Q: What is the target, and where is its binding site?

A: It is a bacterial hydroxylase, possibly just one domain of it. The site combines largely hydrophobic strands with neighbouring loops that carry several polar and acidic side chains.

Q: The target sequence is: MKKLLPAALCFATVFVGCTSTSSMQTSNQSPTEVNAVNVHYLEIVTPDVNETCNALQKAHNVAFGEPVPELGNARTALLSSGGTLGVRAPMHDAEEPVVRPYVLVADIENAVEAARSAGAEIALPPMEIPGRGRCAIYILGGIQHGLWER

The starting design, a 73-residue minibinder, is: MSFNEELAKFLEDYLKEEGVPDEEIKRLIKIFKKHPDIMYYYFYLLYYATVKDEEEKKAFKEVFEKLVKSAKQ

The two are predicted to dock like this:
């Protein structure tokens, strides 16, 4: 895929500066509003996927579906916010179990830059998840944070 | 060479071929070594969603098979 720009390259390069300039003038009314955080995807990584799904189904009367390949073979259930709860196995035995929330954003490039400006390190640049939008991961406060653009 | 080192090298070579600037490659590889779970996910998404060229996909498939074998433990 040498002729296609990688998502990391397109993200990392030039457009960050242009976005900053535009945002400051057009949002005089917006900075006084407080927006709620919407967790669009809640990812649970565990070696005990089926046991965890079964326990959660019993505890909360929810249904988990079949593995979804584009989500690392996660089994999924609905969140009341309209998002998704996913439970998947580690992809490698060196991967530690984790719970990772992905916050819904309107523009993932702008959200990544806002996170970087707030002191975060961008660990996964925006990447497409087929049929589901794009995601990114940043590190802040010693933990991983997800971003999701529909 | 450990799997993590092998995968990091594979991704480094891929990023160079895609024309990513050397400084960004170094930054990403450093992060991947600290957070191997993110490196696995980056590779997984490249394999499933991004790489379309048949020869490139064969190279990714070989690495993907190693990733899957390690996850069985």
């Amino acid at each position: 895929m040498k002729k296609l720009l990688p998502a990391a390259l397109c993200f990392a390069t030039v457009f960050v500066g242009c976005t900053s300039t535009s945002s400051m003038q057009t949002s005089n009314q917006s900075p006084t509003e407080v927006n709620a955080v919407n967790v669009h995807y809640l990812e649970i990584v565990t070696p005990d996927v089926n046991e965890t799904c079964n326990a959660l189904q019993k505890a909360h009367n929810v249904a988990f579906g079949e593995p979804v390949p584009e989500l690392g073979n996660a089994r999924t259930a609905l969140l009341s916010s309209g998002g998704t709860l996913g439970v998947r196995a580690p992809m490698h035995d060196a991967e530690e179990p984790v719970v990772r929330p992905y916050v819904l954003v309107a523009d993932i490039e702008n959200a990544v830059e806002a996170a970087r400006s707030a002191g975060a390190e961008i660990a996964l640049p925006p990447m497409e998840i087929p049929g589901r939008g794009r995601c990114a991961i940043y590190i802040l406060g010693g933990i991983q944070h997800g971003l999701w653009e529909r | 060479m450990s799997f993590n080192e092998e995968l990091a090298k594979f991704l480094e070579d891929y990023l160079k071929e895609e024309g990513v600037p050397d400084e960004e490659i170094k930054r990403l590889i450093k992060i991947f070594k600290k957070h191997p779970d993110i490196m696995y996910y980056y590779f997984y998404l490249l394999y499933y969603a991004t790489v379309k060229d048949e020869e490139e996909k064969k190279a990714f498939k070989e690495v993907f098979e190693k990733l899957v074998k390690s996850a069985k433990q």

How do they fit together?

A: The binder's third helix spans the site, from target L124 and M127 on a strand to M91 and H92 in a loop. Its second helix meets target residues E121 to P125, and its first and fourth reach H92. All structures and outcomes here are computed predictions about the interface, not measurements. Each mutant of the binder is compared with the working design, the best so far.

Q: Give me a call on N4G+H35Q: keep, cut, or indifferent?

A: Cut; predicted binding worsens. N4, in the first helix, only grazes target H92 and A94, and glycine makes no lasting contact. In the binder's loop, Q35 still rests on target I139 and adds a hydrogen bond to Q144, but binder Y40, L67 and S70 each lose a contact. Glycine may loosen the helix, though the mutations are not tested separately.

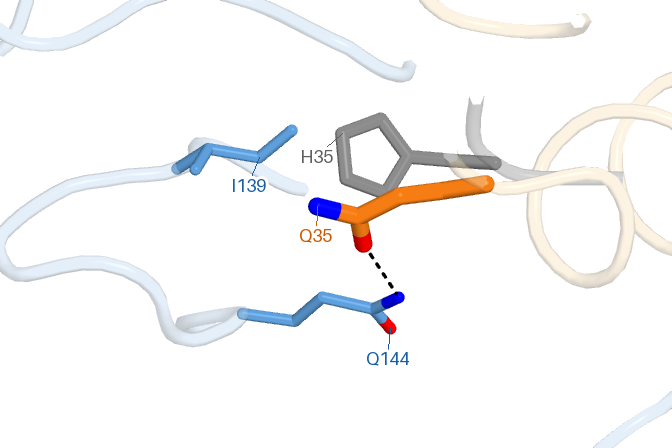
H35Q beside target I139 and Q144, with the old side chain gray, the new one orange and target residues blue. Throughout, dashed lines are the polar contacts of just the one model drawn; the discussion ignores those that don't recur across predictions.

Q: How does F32W affect recognition of the target?

A: Predicted recognition improves. F32, in the second helix, hardly reaches target A123. Tryptophan stays aromatic but brings a ring NH, and it hydrogen-bonds to the A123 backbone, which plausibly anchors the helix to the strand. Binder I38 also gains contact with target I137. F32W joins the working design.

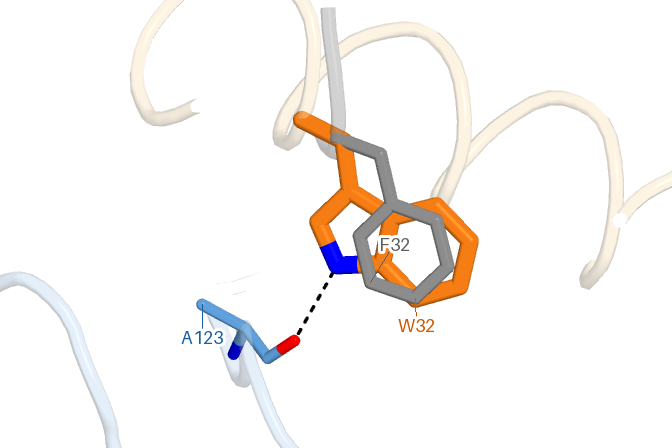
F32W beside target A123.

Q: Would D37T+Y44V be a gain or a loss for binding?

A: A predicted loss. Both positions are in the third helix. D37 forms a salt bridge with target R100 and a hydrogen bond with Q144, but lies near the like charge of E95. Threonine gives up both bonds and hydrogen-bonds to E95 instead. Y44 bonds to the target's P69 backbone and lies against G72 and M91, whereas valine keeps only M91. Both newcomers branch at the beta carbon, which helices tend to disfavor, so shape may matter alongside the lost bonds.

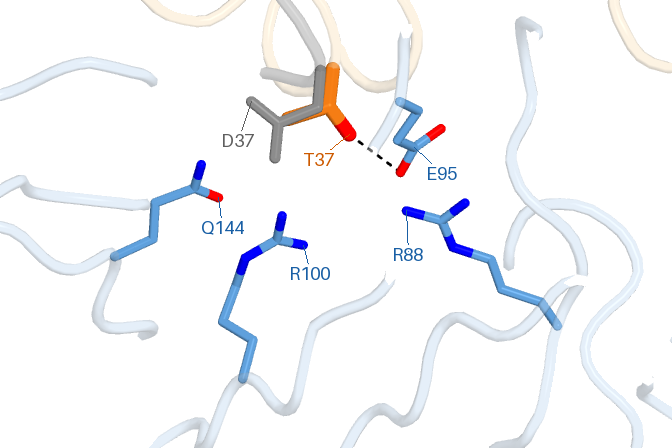
D37T with target R88, E95, R100 and Q144.

Q: In your view, is the I31M+Y40E variant a gain or a loss?

A: Seemingly a loss, as modelled. In the second helix, M31 adds target E121 to the A123 contact that isoleucine makes. In the third, Y40 covers target M91, H92, A94 and E95 and hydrogen-bonds to H92, while glutamate holds only H92. Binder Y41 finds new partners, but D37 loses its salt bridge. Replacing a broad ring with a negative charge near an acidic loop is a plausible cause.

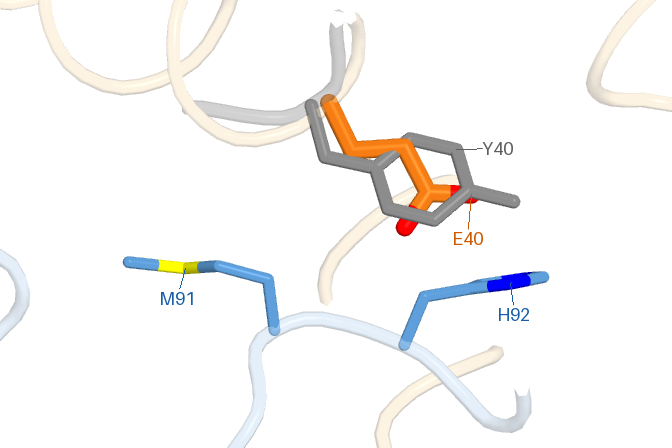
Y40E with target M91 and H92, the old binder laid onto the new pose.

Q: What does N4Q+L28G do to the strength of the complex?

A: It weakens it greatly in the prediction. Position 4 goes from a faint touch on target H92 to nothing steady. L28, in the second helix, sits against target P125, while glycine merely brushes F11. The binder shifts, losing F3's contact with target H92, R27's bond to the I122 backbone and D37's salt bridge. Removing leucine probably costs both packing and helix stability, though N4Q could contribute.

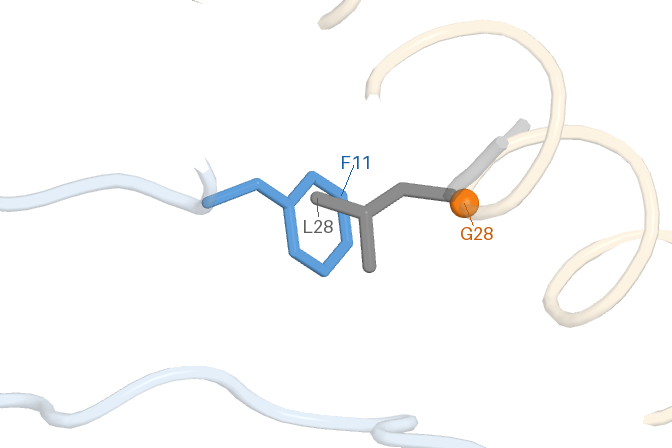
L28G with target F11, the old binder laid onto the new pose.

Q: Will Y40F+Y44H let the binder engage the target more strongly?

A: No, less strongly, by prediction. F40 keeps target M91 and H92 but loses A94, E95 and the hydrogen bond to H92. H44 keeps target G72 and M91 but not the bond to the P69 backbone. Both tyrosine hydroxyls go at once, so the cost cannot be assigned to either.

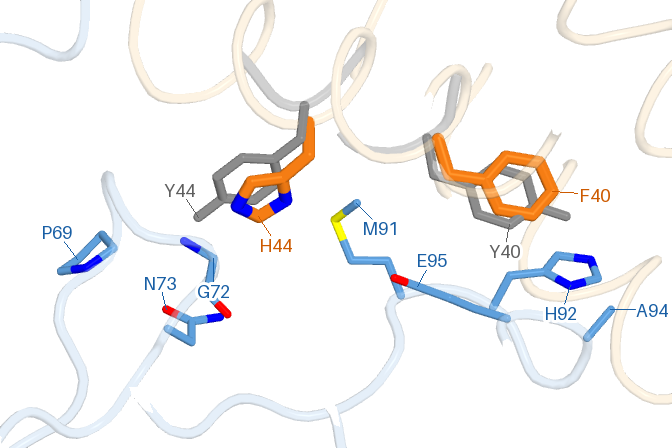
Y40F+Y44H with target P69, G72, M91, H92, A94 and E95.

Q: Keep, cut, or indifferent on A71N?

A: Indifferent; predicted binding is flat. A71, in the fourth helix, touches target M91, and asparagine touches H92 instead. Its amide forms no hydrogen bond to the target here, so this looks like an even trade. The working design stays as it is.

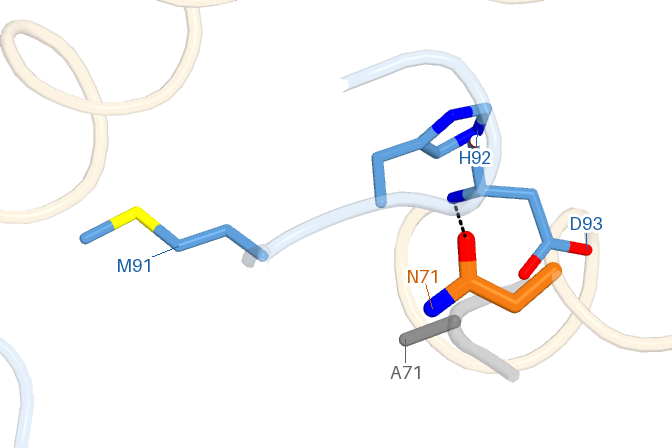
A71N with target M91, H92 and D93, the old binder laid onto the new pose.

Q: What is the effect of I38T+L46I on recognition?

A: Modelled recognition looks essentially the same. I38, in the third helix, nestles among target A123, L124, I137 and Q144, and the smaller threonine retains A123 and I137. Further along, I46 almost loses leucine's contact with target M127. Binder Y42 picks up target P125, which may offset the thinner packing. Neither mutation is carried forward.

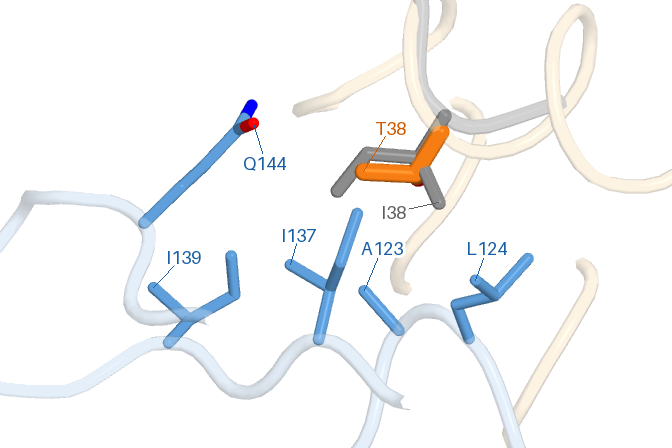
I38T with target A123, L124, I137, I139 and Q144.

Q: Is H35I+K72Q a gain or a loss for binding?

A: A computed loss. Isoleucine rests on target I139 as histidine does, and position 72, at the binder's tail, has no stable contact either way. Binder D37, however, loses its bonds to target R100 and Q144. A changed loop may displace it, but the mutated residues' own contacts do not explain the result.

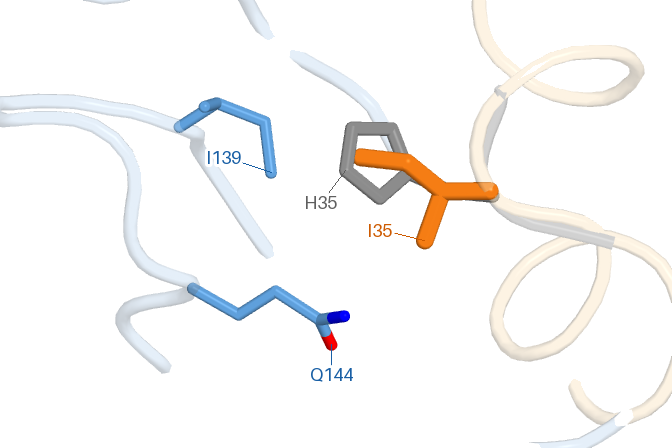
H35I with target I139 and Q144, the old binder laid onto the new pose.

Q: Which way would you judge I38L+L46F?

A: Seemingly a loss in predicted binding. L38 keeps target I137 and Q144 but lets go of A123 and L124, while F46 still meets M127. The binder shifts, and its F3, D37 and Y40 each lose a contact. Since the smaller T38 and I46 are tolerated together, leucine's different branching or phenylalanine's bulk may fit poorly against the strands.

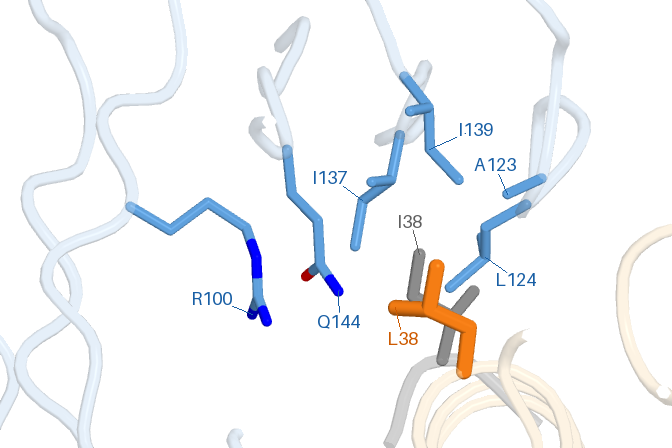
I38L with target R100, A123, L124, I137, I139 and Q144.

Q: What does D37G+Y44L do to the complex's strength?

A: It is predicted to strengthen it. Glycine gives up the bonds to target R100 and Q144, but also removes the like charge beside E95. L44 keeps only target M91. Meanwhile binder P36 gains target A94, and Y41 gains E43 and L71. D37T+Y44V drops the same bonds and fares worse, so the difference may be fit: glycine could let the start of the helix settle closer, and leucine suits a helix better than valine. Both join the working design, with the credit undivided.

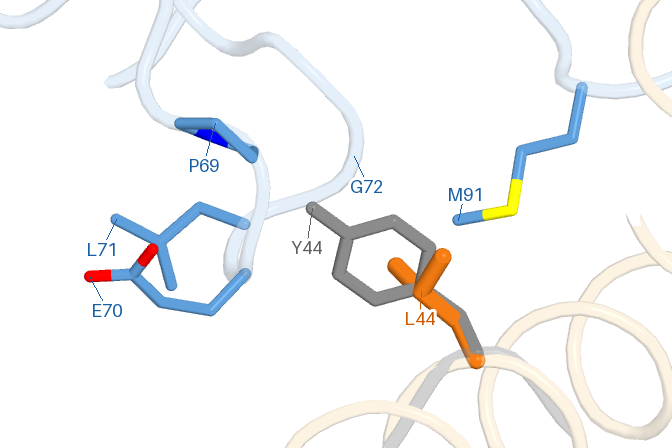
Y44L with target P69, E70, L71, G72 and M91, the old binder laid onto the new pose.

Q: Does Y40T+T50V make the binder engage more strongly?

A: No, the modelled engagement is weaker. T40 keeps target M91, H92 and the hydrogen bond to H92, but loses E95. V50, later in the third helix, adds only a faint touch on target M127. Binder Y41, L44 and L67 each lose a contact. Every replacement of Y40 comes in a losing pair, suggesting that ring and hydroxyl work together.

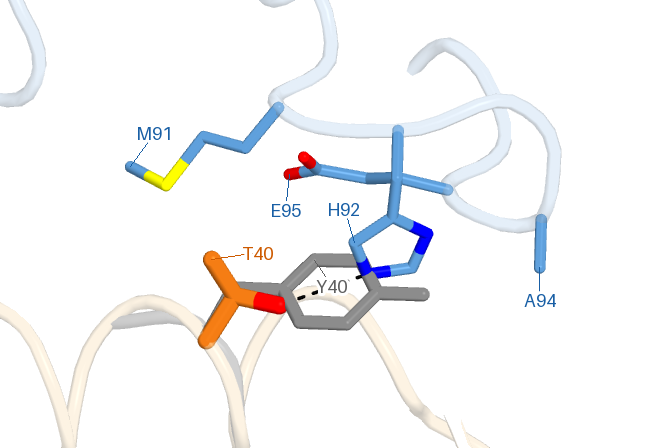
Y40T with target M91, H92, A94 and E95.

Q: What is your call on L46W+S70N?

A: Cut; computed binding worsens. Despite its size, W46 scarcely meets target M127, which leucine contacts well. In the fourth helix, N70 loses serine's contact with target H92. Binder A49 also comes away from target E128 and P130. As with F46, a large ring may fit badly here, though both come with a second mutation.

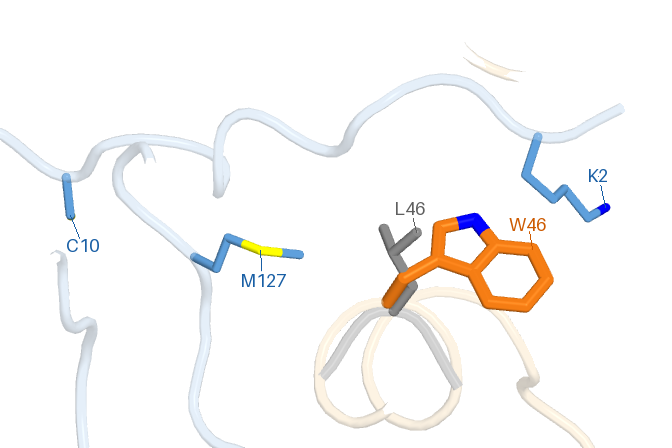
L46W with target K2, C10 and M127.

Q: How is recognition affected by Y41F?

A: It looks essentially the same in the prediction. Y41, in the third helix, hydrogen-bonds to target E43 and touches E43, L71 and M91. Phenylalanine keeps M91 and gains C135, so new nonpolar contact may compensate for the missing hydroxyl. The working design retains tyrosine.

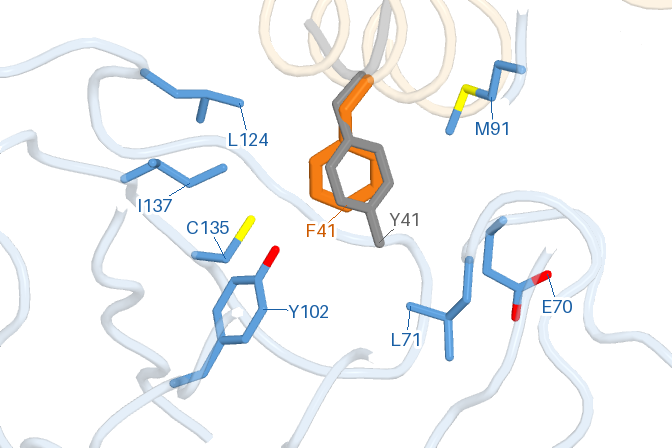
Y41F with target E70, L71, M91, Y102, L124, C135 and I137.

Q: Would Y48L+A71N be a gain or a loss?

A: A predicted gain. L48, in the third helix, keeps tyrosine's contact with target E70 and drops P69. N71 now hydrogen-bonds to the backbone of target P90 and H92 and lies against M91 and H92. Binder Y41 trades its packing on target E43 and L71 for a bond to the E70 backbone. A71N alone is neutral in the earlier design, so the smaller residue at 48, or D37G+Y44L, may help its amide reach the loop. Both mutations enter the working design.

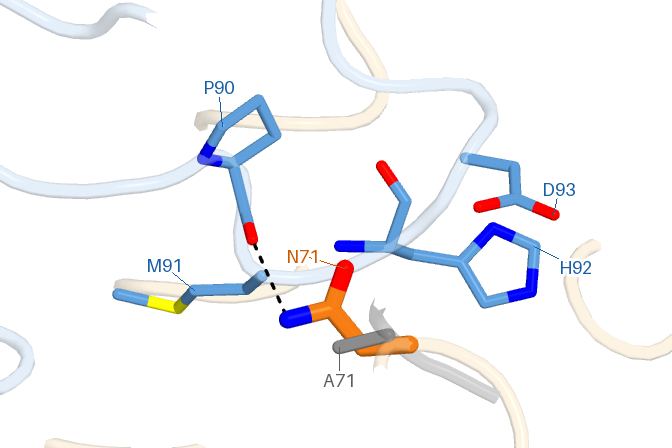
A71N with target P90, M91, H92 and D93.

Q: Do you see L45R as a gain or a loss?

A: Seemingly a large loss, as computed. L45, in the middle of the third helix, lies against target M127 and I129. Arginine reaches both too, but places a charge on a hydrophobic patch without forming a salt bridge, which is probably costly. Binder I38 loses target L124, Y41 loses its bond to E70, and A49 loses E128. Leucine stays.

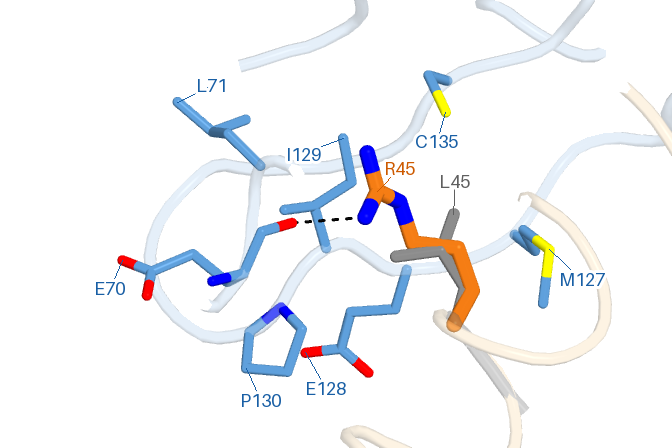
L45R with target E70, L71, M127, E128, I129, P130 and C135.

Q: Which design is best overall?

A: The one carrying F32W+D37G+Y44L+Y48L+A71N. Its predicted binding is far better than the starting design's, and its interface is modelled with confidence.

Its sequence is: MSFNEELAKFLEDYLKEEGVPDEEIKRLIKIWKKHPGIMYYYFLLLYLATVKDEEEKKAFKEVFEKLVKSNKQ

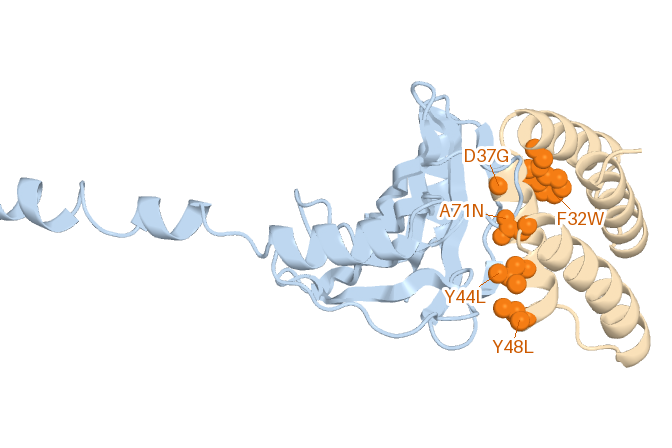
The whole final complex, with the target pale blue, the binder pale orange and side chains that differ from the start as orange spheres.

Q: What does this target want from a binder?

A: The predictions favor a third helix that lays nonpolar side chains on the target's strands: I38 against A123, L124 and I137, Y42 against L124, P125 and M127, and leucines at 45 and 46 against M127. At the target's M91 and H92, they favor tyrosine at binder position 40, with either tyrosine or phenylalanine at 41.

They also favor hydrogen bonds to the target's backbone, from W32 to A123 and, in the final setting, from N71 to P90 and H92. Glycine at 37 with leucine at 44 is preferred to the original pair, even without the salt bridge, and leucine suits 48 alongside N71.

The clearest thing to avoid is arginine at 45. With less certainty, because they come in pairs, the predictions also disfavor glycine at 28, large rings at 46 and replacements for Y40.